Fitting a helical minibinder to a Nostoc crystallin

The chemical problem at this site is to cover scattered leucines, isoleucines and aromatic rings while satisfying the polar groups between them. Burying a greasy side chain generally pays, whereas burying a charge or an amide without a partner costs. The target is a beta/gamma crystallin family protein from Nostoc, possibly just one domain of it, and the binder has 79 residues in three helices. The structures and binding effects here, however plausible, are computed predictions and not measurements.

Target sequence: MLNTKEYLNQLDTNLAVKKVDDEVAATYSGGRVYHTANPLDGDIILYTNPGFTGKALGIKATVVGQGDSNIGFTRGKLNGFNDKISSFIIKRGKWALYKAYKYGEFVTTYSSSQARLPSSIDNQLTSIKRVG

Starting binder: SEENAELFEEVANAVNKAAYEEYKDPDGPKARRAMRRLESLIRKMKRKFSRKEYRKRLRQLKEVNEAGLAGLSSDDDDD

Predicted complex (target, then binder):
Amino acid sequence: MLNTKEYLNQLDTNLAVKKVDDEVAATYSGGRVYHTANPLDGDIILYTNPGFTGKALGIKATVVGQGDSNIGFTRGKLNGFNDKISSFIIKRGKWALYKAYKYGEFVTTYSSSQARLPSSIDNQLTSIKRVG
Amino acid sequence: SEENAELFEEVANAVNKAAYEEYKDPDGPKARRAMRRLESLIRKMKRKFSRKEYRKRLRQLKEVNEAGLAGLSSDDDDD
Repeated sequence: MLNTKEYLNQLDTNLAVKKVDDEVAATYSGGRVYHTANPLDGDIILYTNPGFTGKALGIKATVVGQGDSNIGFTRGKLNGFNDKISSFIIKRGKWALYKAYKYGEFVTTYSSSQARLPSSIDNQLTSIKRVG
Repeated sequence: SEENAELFEEVANAVNKAAYEEYKDPDGPKARRAMRRLESLIRKMKRKFSRKEYRKRLRQLKEVNEAGLAGLSSDDDDD
């Protein structure tokens, strides 16, 4: 019986044969933190439920030191994600997590995905910064 | 399109759900149900997306699945 990883790999076997498009994507030093239109394009993908499910918010930060001072706003409008995050997937980088706006109330850093946040920050995440 | 974006979001959630249920109880009834839903959604995505977009999105799903699984396995002690 195929698990999810094996199933996905079988679907894309032709991609595995192609010359790689894993060449270094030019990272813009223009340094924006933004919420990606497709959440899975984020360097970190924030989820409202444990287990990487629910509504997703993709955040791209291409330069260490960049951060999102308020995850609850997209383009000046409330997006519903403030104090709602219970899991996240990290595709790239190391991230500092905060319970308050503008990097207040530091809690911890993570460099790997967390399927369930500890009670110290579960449903309390307000800002994040890329530190690695 | 917006319809394709919504479908892709469903597919992505189904991948994550299947992987998480497998982590909790491999071959359990929830994991099997989640896999059947994922297979159905993948067939729908293959029908509705262009070949180029399907391959791009499939690669993206694989990357996200690997990143999530790495987080689950990193809870184990090294050494």

At the outset, binder helix 1 runs past target L40, F52 and T4, helix 2 lies against target Y7 and L11, and helix 3 reaches from target D12 across L40 to F52. Each round makes two edits to the binder and is compared with the reference, meaning the best design so far. Because the edits come in pairs, explanations of an outcome are inferences.

Round 1 tries Y20W and L61Y, and our model estimates that binding stays about the same. In helix 1, the tryptophan rests on target G51 and A115 as the tyrosine did, so either ring seems to suit that small-residue surface. In helix 3, the new tyrosine leans on target L40, which the leucine only grazed. The starting design remains the reference.

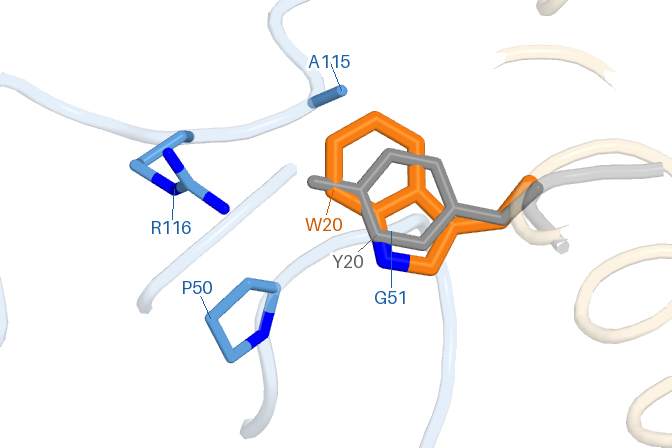
Y20W near target G51 and A115, with the old side chain gray, the new one orange and target residues blue. In every panel, a dashed line is a polar contact in that particular model; the text goes by what most predictions agree on, which may be fewer bonds.

In round 2, with L38E and R57E, the predicted hold on the target loosens greatly. No reliable bound structure emerges. Binder L38 in helix 2 sat against target Y7, and a carboxylate is a poor substitute for leucine on an aromatic ring. Binder R57 in helix 3 hardly reached target N38, though reversing its charge could also matter. Both edits are dropped.

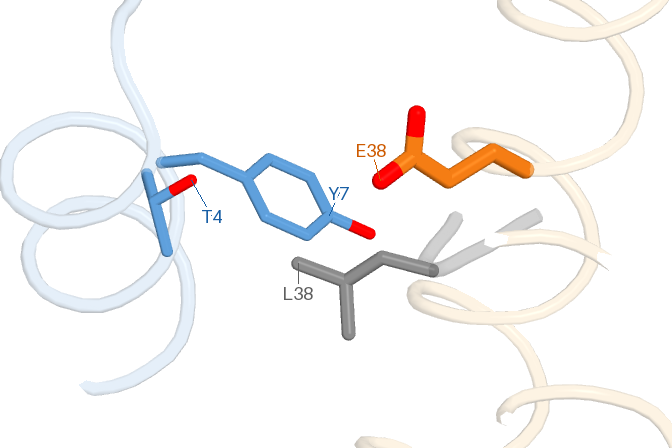
L38E, laid onto the earlier pose, beside target T4 and Y7.

Round 3 brings K62V and V64A, which seem to hurt predicted binding badly. The complex cannot be placed with confidence, so only the old helix 3 contacts offer clues. Binder K62 made a salt bridge with target D12 and a hydrogen bond to N9, neither possible for a valine side chain. Binder V64 covered target L40 and I45, where alanine probably leaves a gap. Neither edit stays.

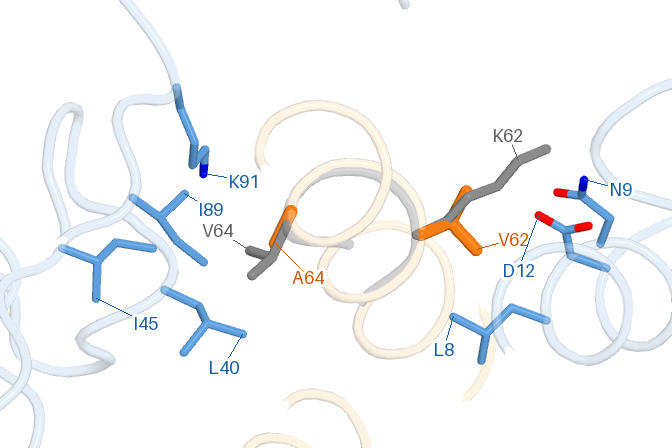
K62V and V64A, laid onto the earlier pose, near target N9, D12, L40 and I45.

Grafting E22R and R57P onto the reference in round 4 sharply loosens its modelled grip. The binding position is again uncertain. Binder E22 in helix 1 hydrogen-bonded to both the backbone and side chain of target T4, near the start of a helix, where exposed backbone NH groups want acceptors. Arginine offers donors, and proline may separately distort binder helix 3. The pair is discarded.

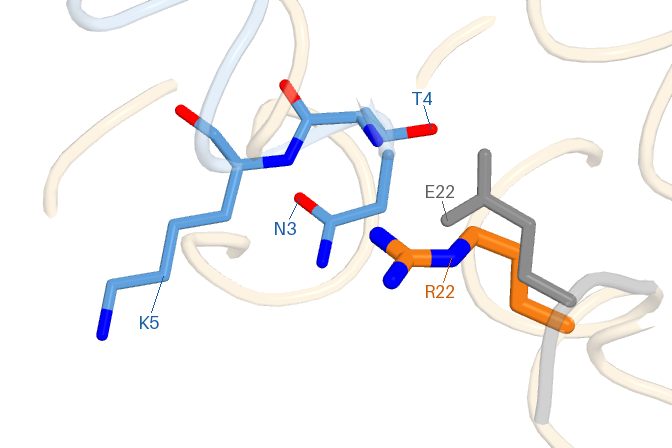
E22R, laid onto the earlier pose, by target N3, T4 and K5.

The round 5 change is A12G with E39S, and the expected hold is neither appreciably tighter nor looser. Without its methyl group, binder position 12 in helix 1 scarcely meets target L40. In helix 2, serine hydrogen-bonds to target Y7, where glutamate simply lay against it. These shifts may be minor or may cancel, and the reference stands.

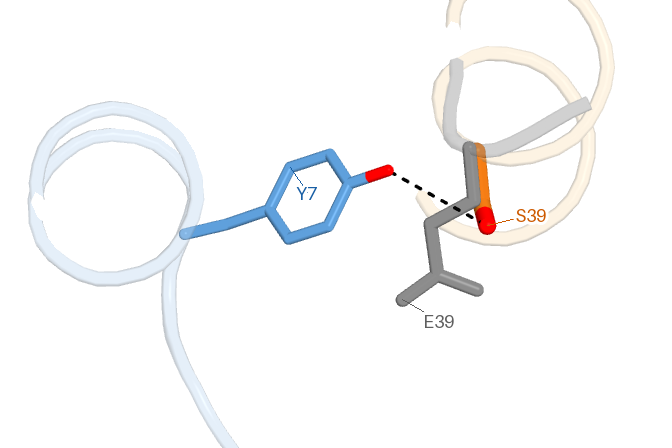
E39S next to target Y7.

For round 6, our model estimates that Y20S and N65S greatly diminish binding. It finds no dependable arrangement. Serine cannot cover target G51 and A115 as tyrosine and tryptophan both did, and in helix 3 it has less reach toward target L8 than asparagine. Lost surface is a likely cause at either place, and both edits go.

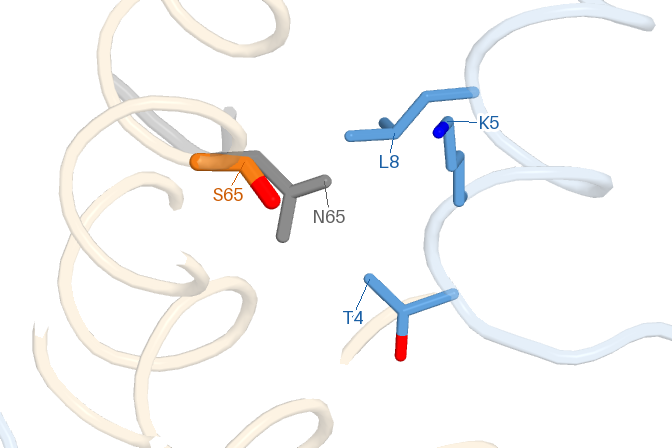
N65S near target T4, K5 and L8.

With R55K and L58M in round 7, the computed hold loosens. Both lie in helix 3. The lysine settles on target L15, which the arginine only brushed, while the methionine keeps target L11 but loses leucine's contact with D12. Leucine's branched shape may fit better here, and the reference keeps its original residues.

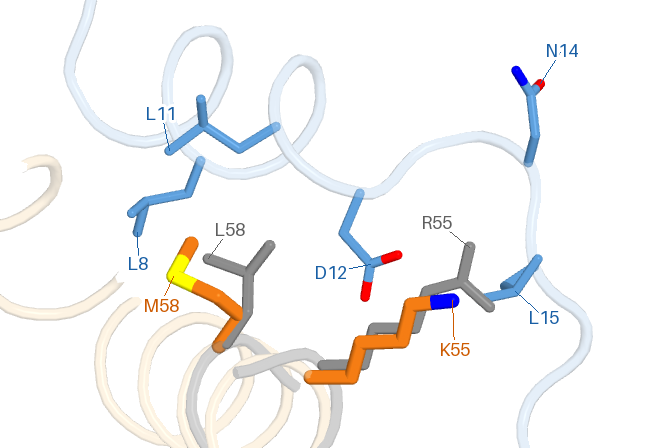
L58M and R55K near target L11, D12 and L15.

Round 8 introduces E39P and D75Q, which seem to help predicted binding a great deal. Proline lies against target Y7 as glutamate did. At the far end of helix 3, aspartate had no lasting contact, but glutamine rests on target Q114 and hydrogen-bonds to it and to the backbone of A115 and R116. A longer amide that both donates and accepts suits an exposed loop. That is the visible gain, though proline may contribute. This design becomes the reference.

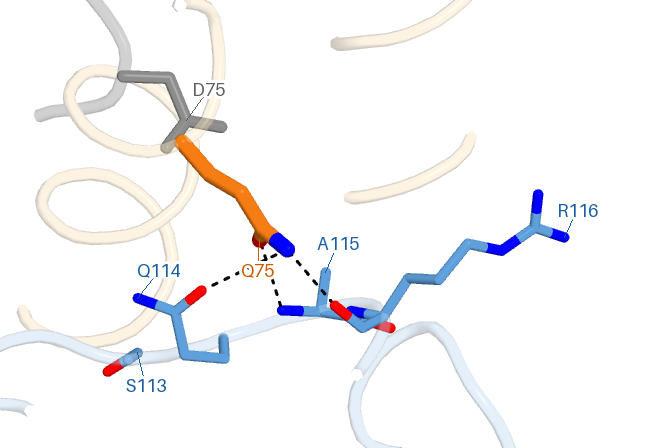
D75Q beside target Q114, A115 and R116.

In round 9, grafting on P39L and L72A loosens the predicted grip severely. There is no trustworthy complex to inspect. Binder L72 in helix 3 covered target F52, a ring that alanine probably leaves exposed. Exchanging the proline beside target Y7 could also alter the shape of helix 2. Both edits are set aside.

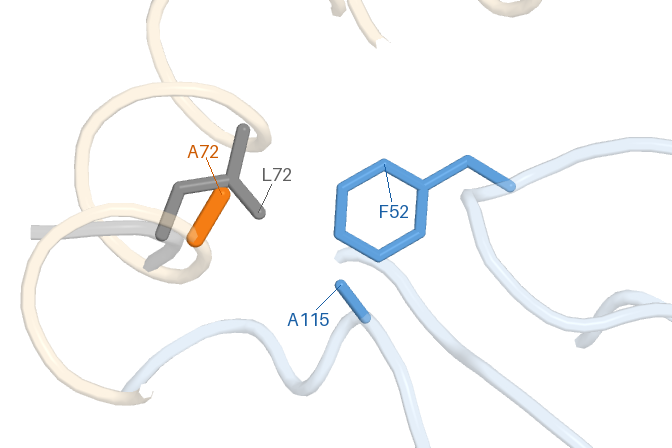
L72A near target F52 and A115.

Round 10 changes the reference by L58I and Q75Y, and the expected hold is looser. Isoleucine adds target D12 and L15 to its contact with L11. Tyrosine lies on target A115 and R116 and has a backbone hydrogen bond to R116, but gives up glutamine's bonds to Q114 and A115. Binder R59 gains a salt bridge with target D12, while binder P39 slips off target Y7. The extra packing apparently fails to repay the losses, and neither edit is kept.

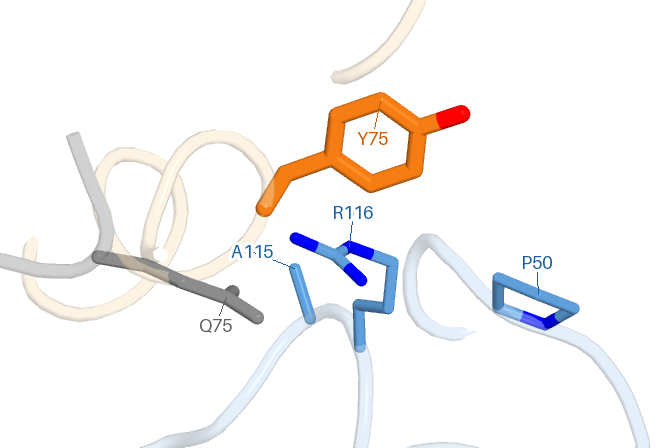
Q75Y near target P50, A115 and R116, with the old binder laid onto the new pose.

Our model estimates that K17Q and V64M, in round 11, diminish binding by a large margin. Binder position 17 in helix 1 only skims target T53 either way. Methionine keeps valine's contact with target L40 and also reaches I89. The contacts do not explain the drop, although a long side chain might crowd this spot. The reference is unchanged.

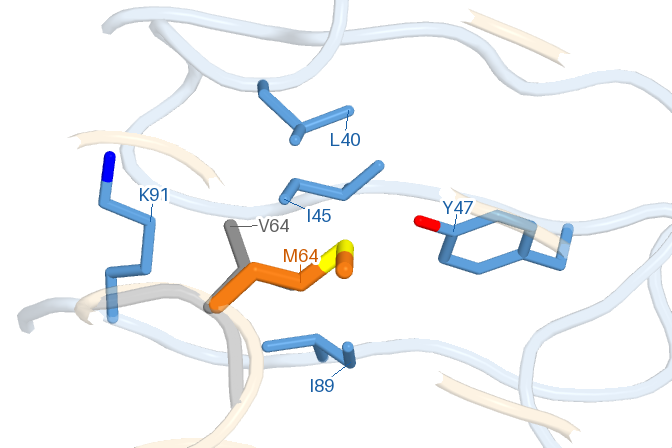
V64M among target L40, I45 and I89.

With L61G and V64T in round 12, the modelled hold becomes far looser. No convincing placement results. Threonine is about valine's size but brings a hydroxyl to greasy target L40, and glycine removes light contacts with target L8 and L40 while probably weakening helix 3. Both are dropped. Smaller, larger and polar replacements for binder V64 have all fared badly, though always alongside another edit.

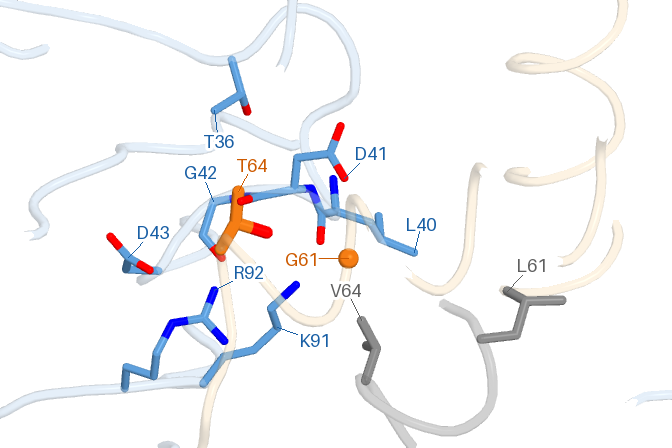
V64T and L61G, laid onto the earlier pose, near target L40, D41 and K91.

Round 13 pairs E22Q with G68A, which seem to help predicted binding. Glutamine gives up the bond to the target T4 side chain, but keeps the one to its backbone and adds the backbone of L2. Unlike arginine, it can still accept hydrogen bonds. In helix 3, alanine puts a methyl group on target F52 and I89, which glycine hardly touched, and also favors a helix. Although binder Q75 loses its bond to target Q114, this is the new reference.

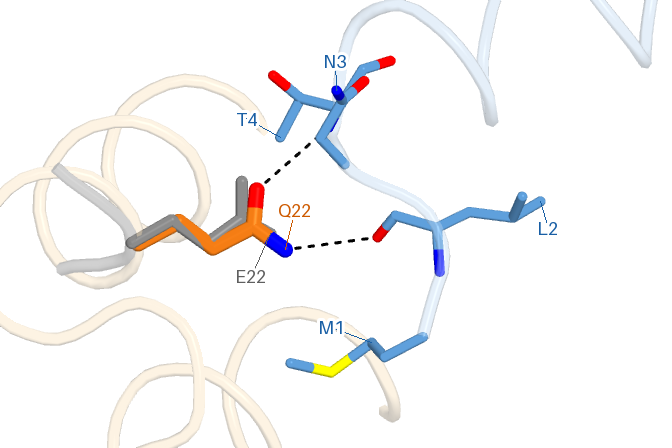
E22Q beside target L2, N3 and T4.

Grafting I42V and K56Q onto it in round 14 leaves the computed grip essentially unchanged. Valine in helix 2 meets target Y7 and L11 just as isoleucine did, so the smaller hydrophobe appears sufficient. Glutamine in helix 3 loses lysine's contact with target E23 at no evident cost. The reference stays.

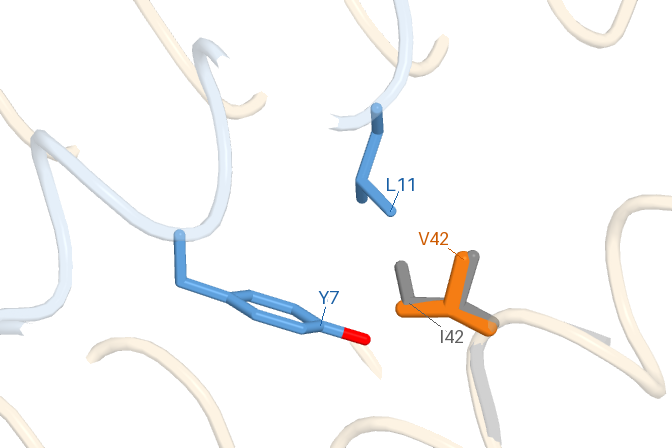
I42V against target Y7 and L11.

In round 15 the change is P39I with L61I, and the predicted hold is looser. The isoleucines keep the old contacts, with target Y7 and L8 respectively. Elsewhere, however, binder V64 leaves target I45 and I89, and binder N13 loses its bond to the target G54 backbone. A small shift in seating may be responsible, and the edits are not retained.

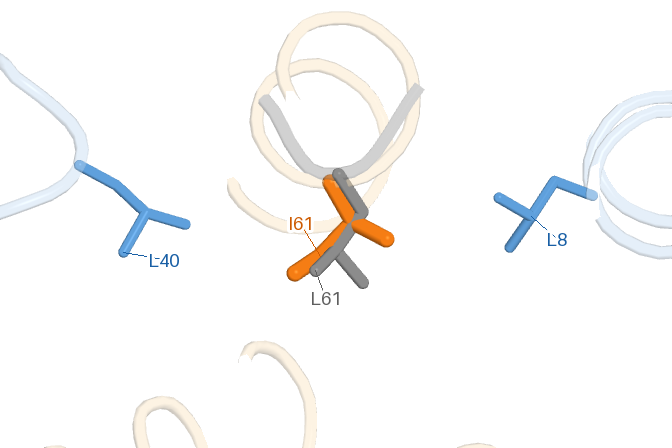
L61I near target L8 and L40.

For N13Q and A68L in round 16, our model estimates little change in binding. Glutamine in helix 1 preserves the bond to the target G54 backbone and also touches T53. Leucine covers target F52 and I89 as alanine did, while binder L61 loses target L8. The added bulk seems tolerated without benefit, so the reference holds.

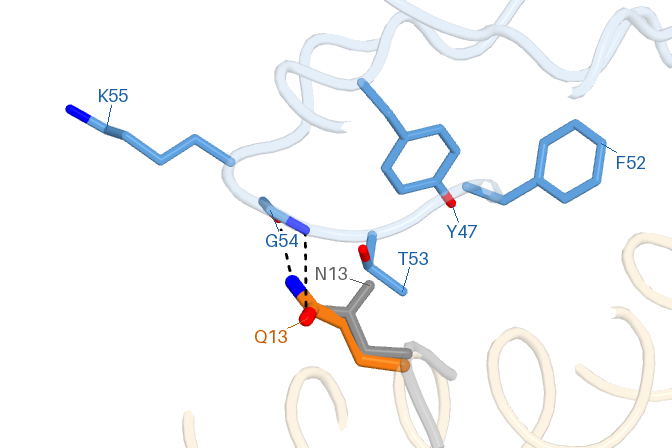
N13Q near target T53 and G54.

With E9L and Y23H in round 17, the expected hold tightens. Both sit in helix 1. Leucine takes over glutamate's contact with target P39, plausibly a better match for that nonpolar ring. Neither tyrosine nor histidine at binder position 23 touches the target consistently, so any effect there is likely indirect. Binder K17 now reaches target T53, and binder Q75 regains its bond to target Q114. Both edits are carried forward.

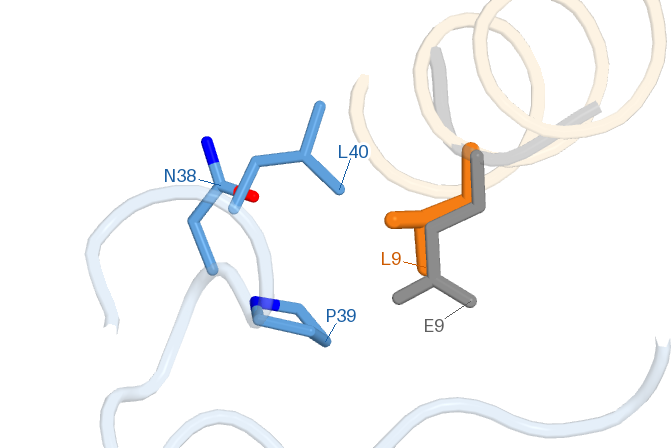
E9L beside target N38, P39 and L40.

The round 17 design is the best overall. It carries E9L, E22Q, Y23H, E39P, G68A and D75Q, has a confidently modelled interface, and is predicted to bind far better than the starting design.

Final binder: SEENAELFLEVANAVNKAAYEQHKDPDGPKARRAMRRLPSLIRKMKRKFSRKEYRKRLRQLKEVNEAALAGLSSQDDDD

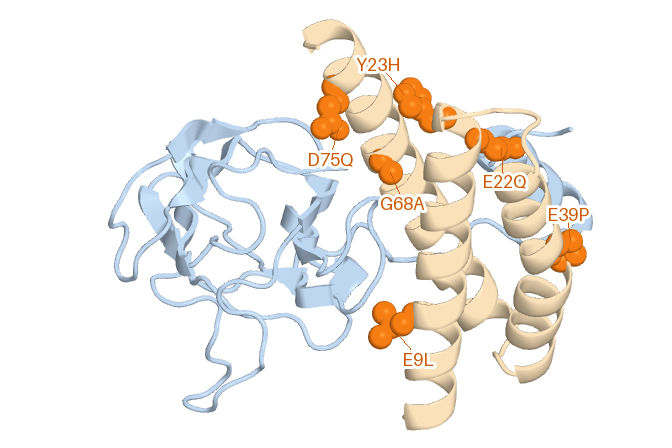
The whole final complex, with the target pale blue, the binder pale orange and the side chains that differ from the start as orange spheres.

For this target, the predictions favor well-fitted hydrophobic cover bordered by polar groups with partners. Target Y7 and L11 take binder L38, P39 and isoleucine or valine at 42, with L58 also on L11. Target L40 and I45 appear to want valine at binder 64, while target F52 takes binder L72 and alanine or leucine at 68. Leucine suits binder 9, against target P39, and an aromatic ring suits binder 20, over target G51 and A115.

On the polar side, the predictions favor glutamine at binder 22 and 75 to engage the target's backbone, and lysine at 62 opposite target D12. The best design also retains binder N16 bonded to target Y47 and Q60 bonded to target N38 and D41, though neither was varied. Bearing in mind that every edit had a partner, they argue against a charge at binder 38, arginine at 22, replacing V64, shrinking 20 or 72 to a stub, and putting glycine or proline in the middle stretch of helix 3.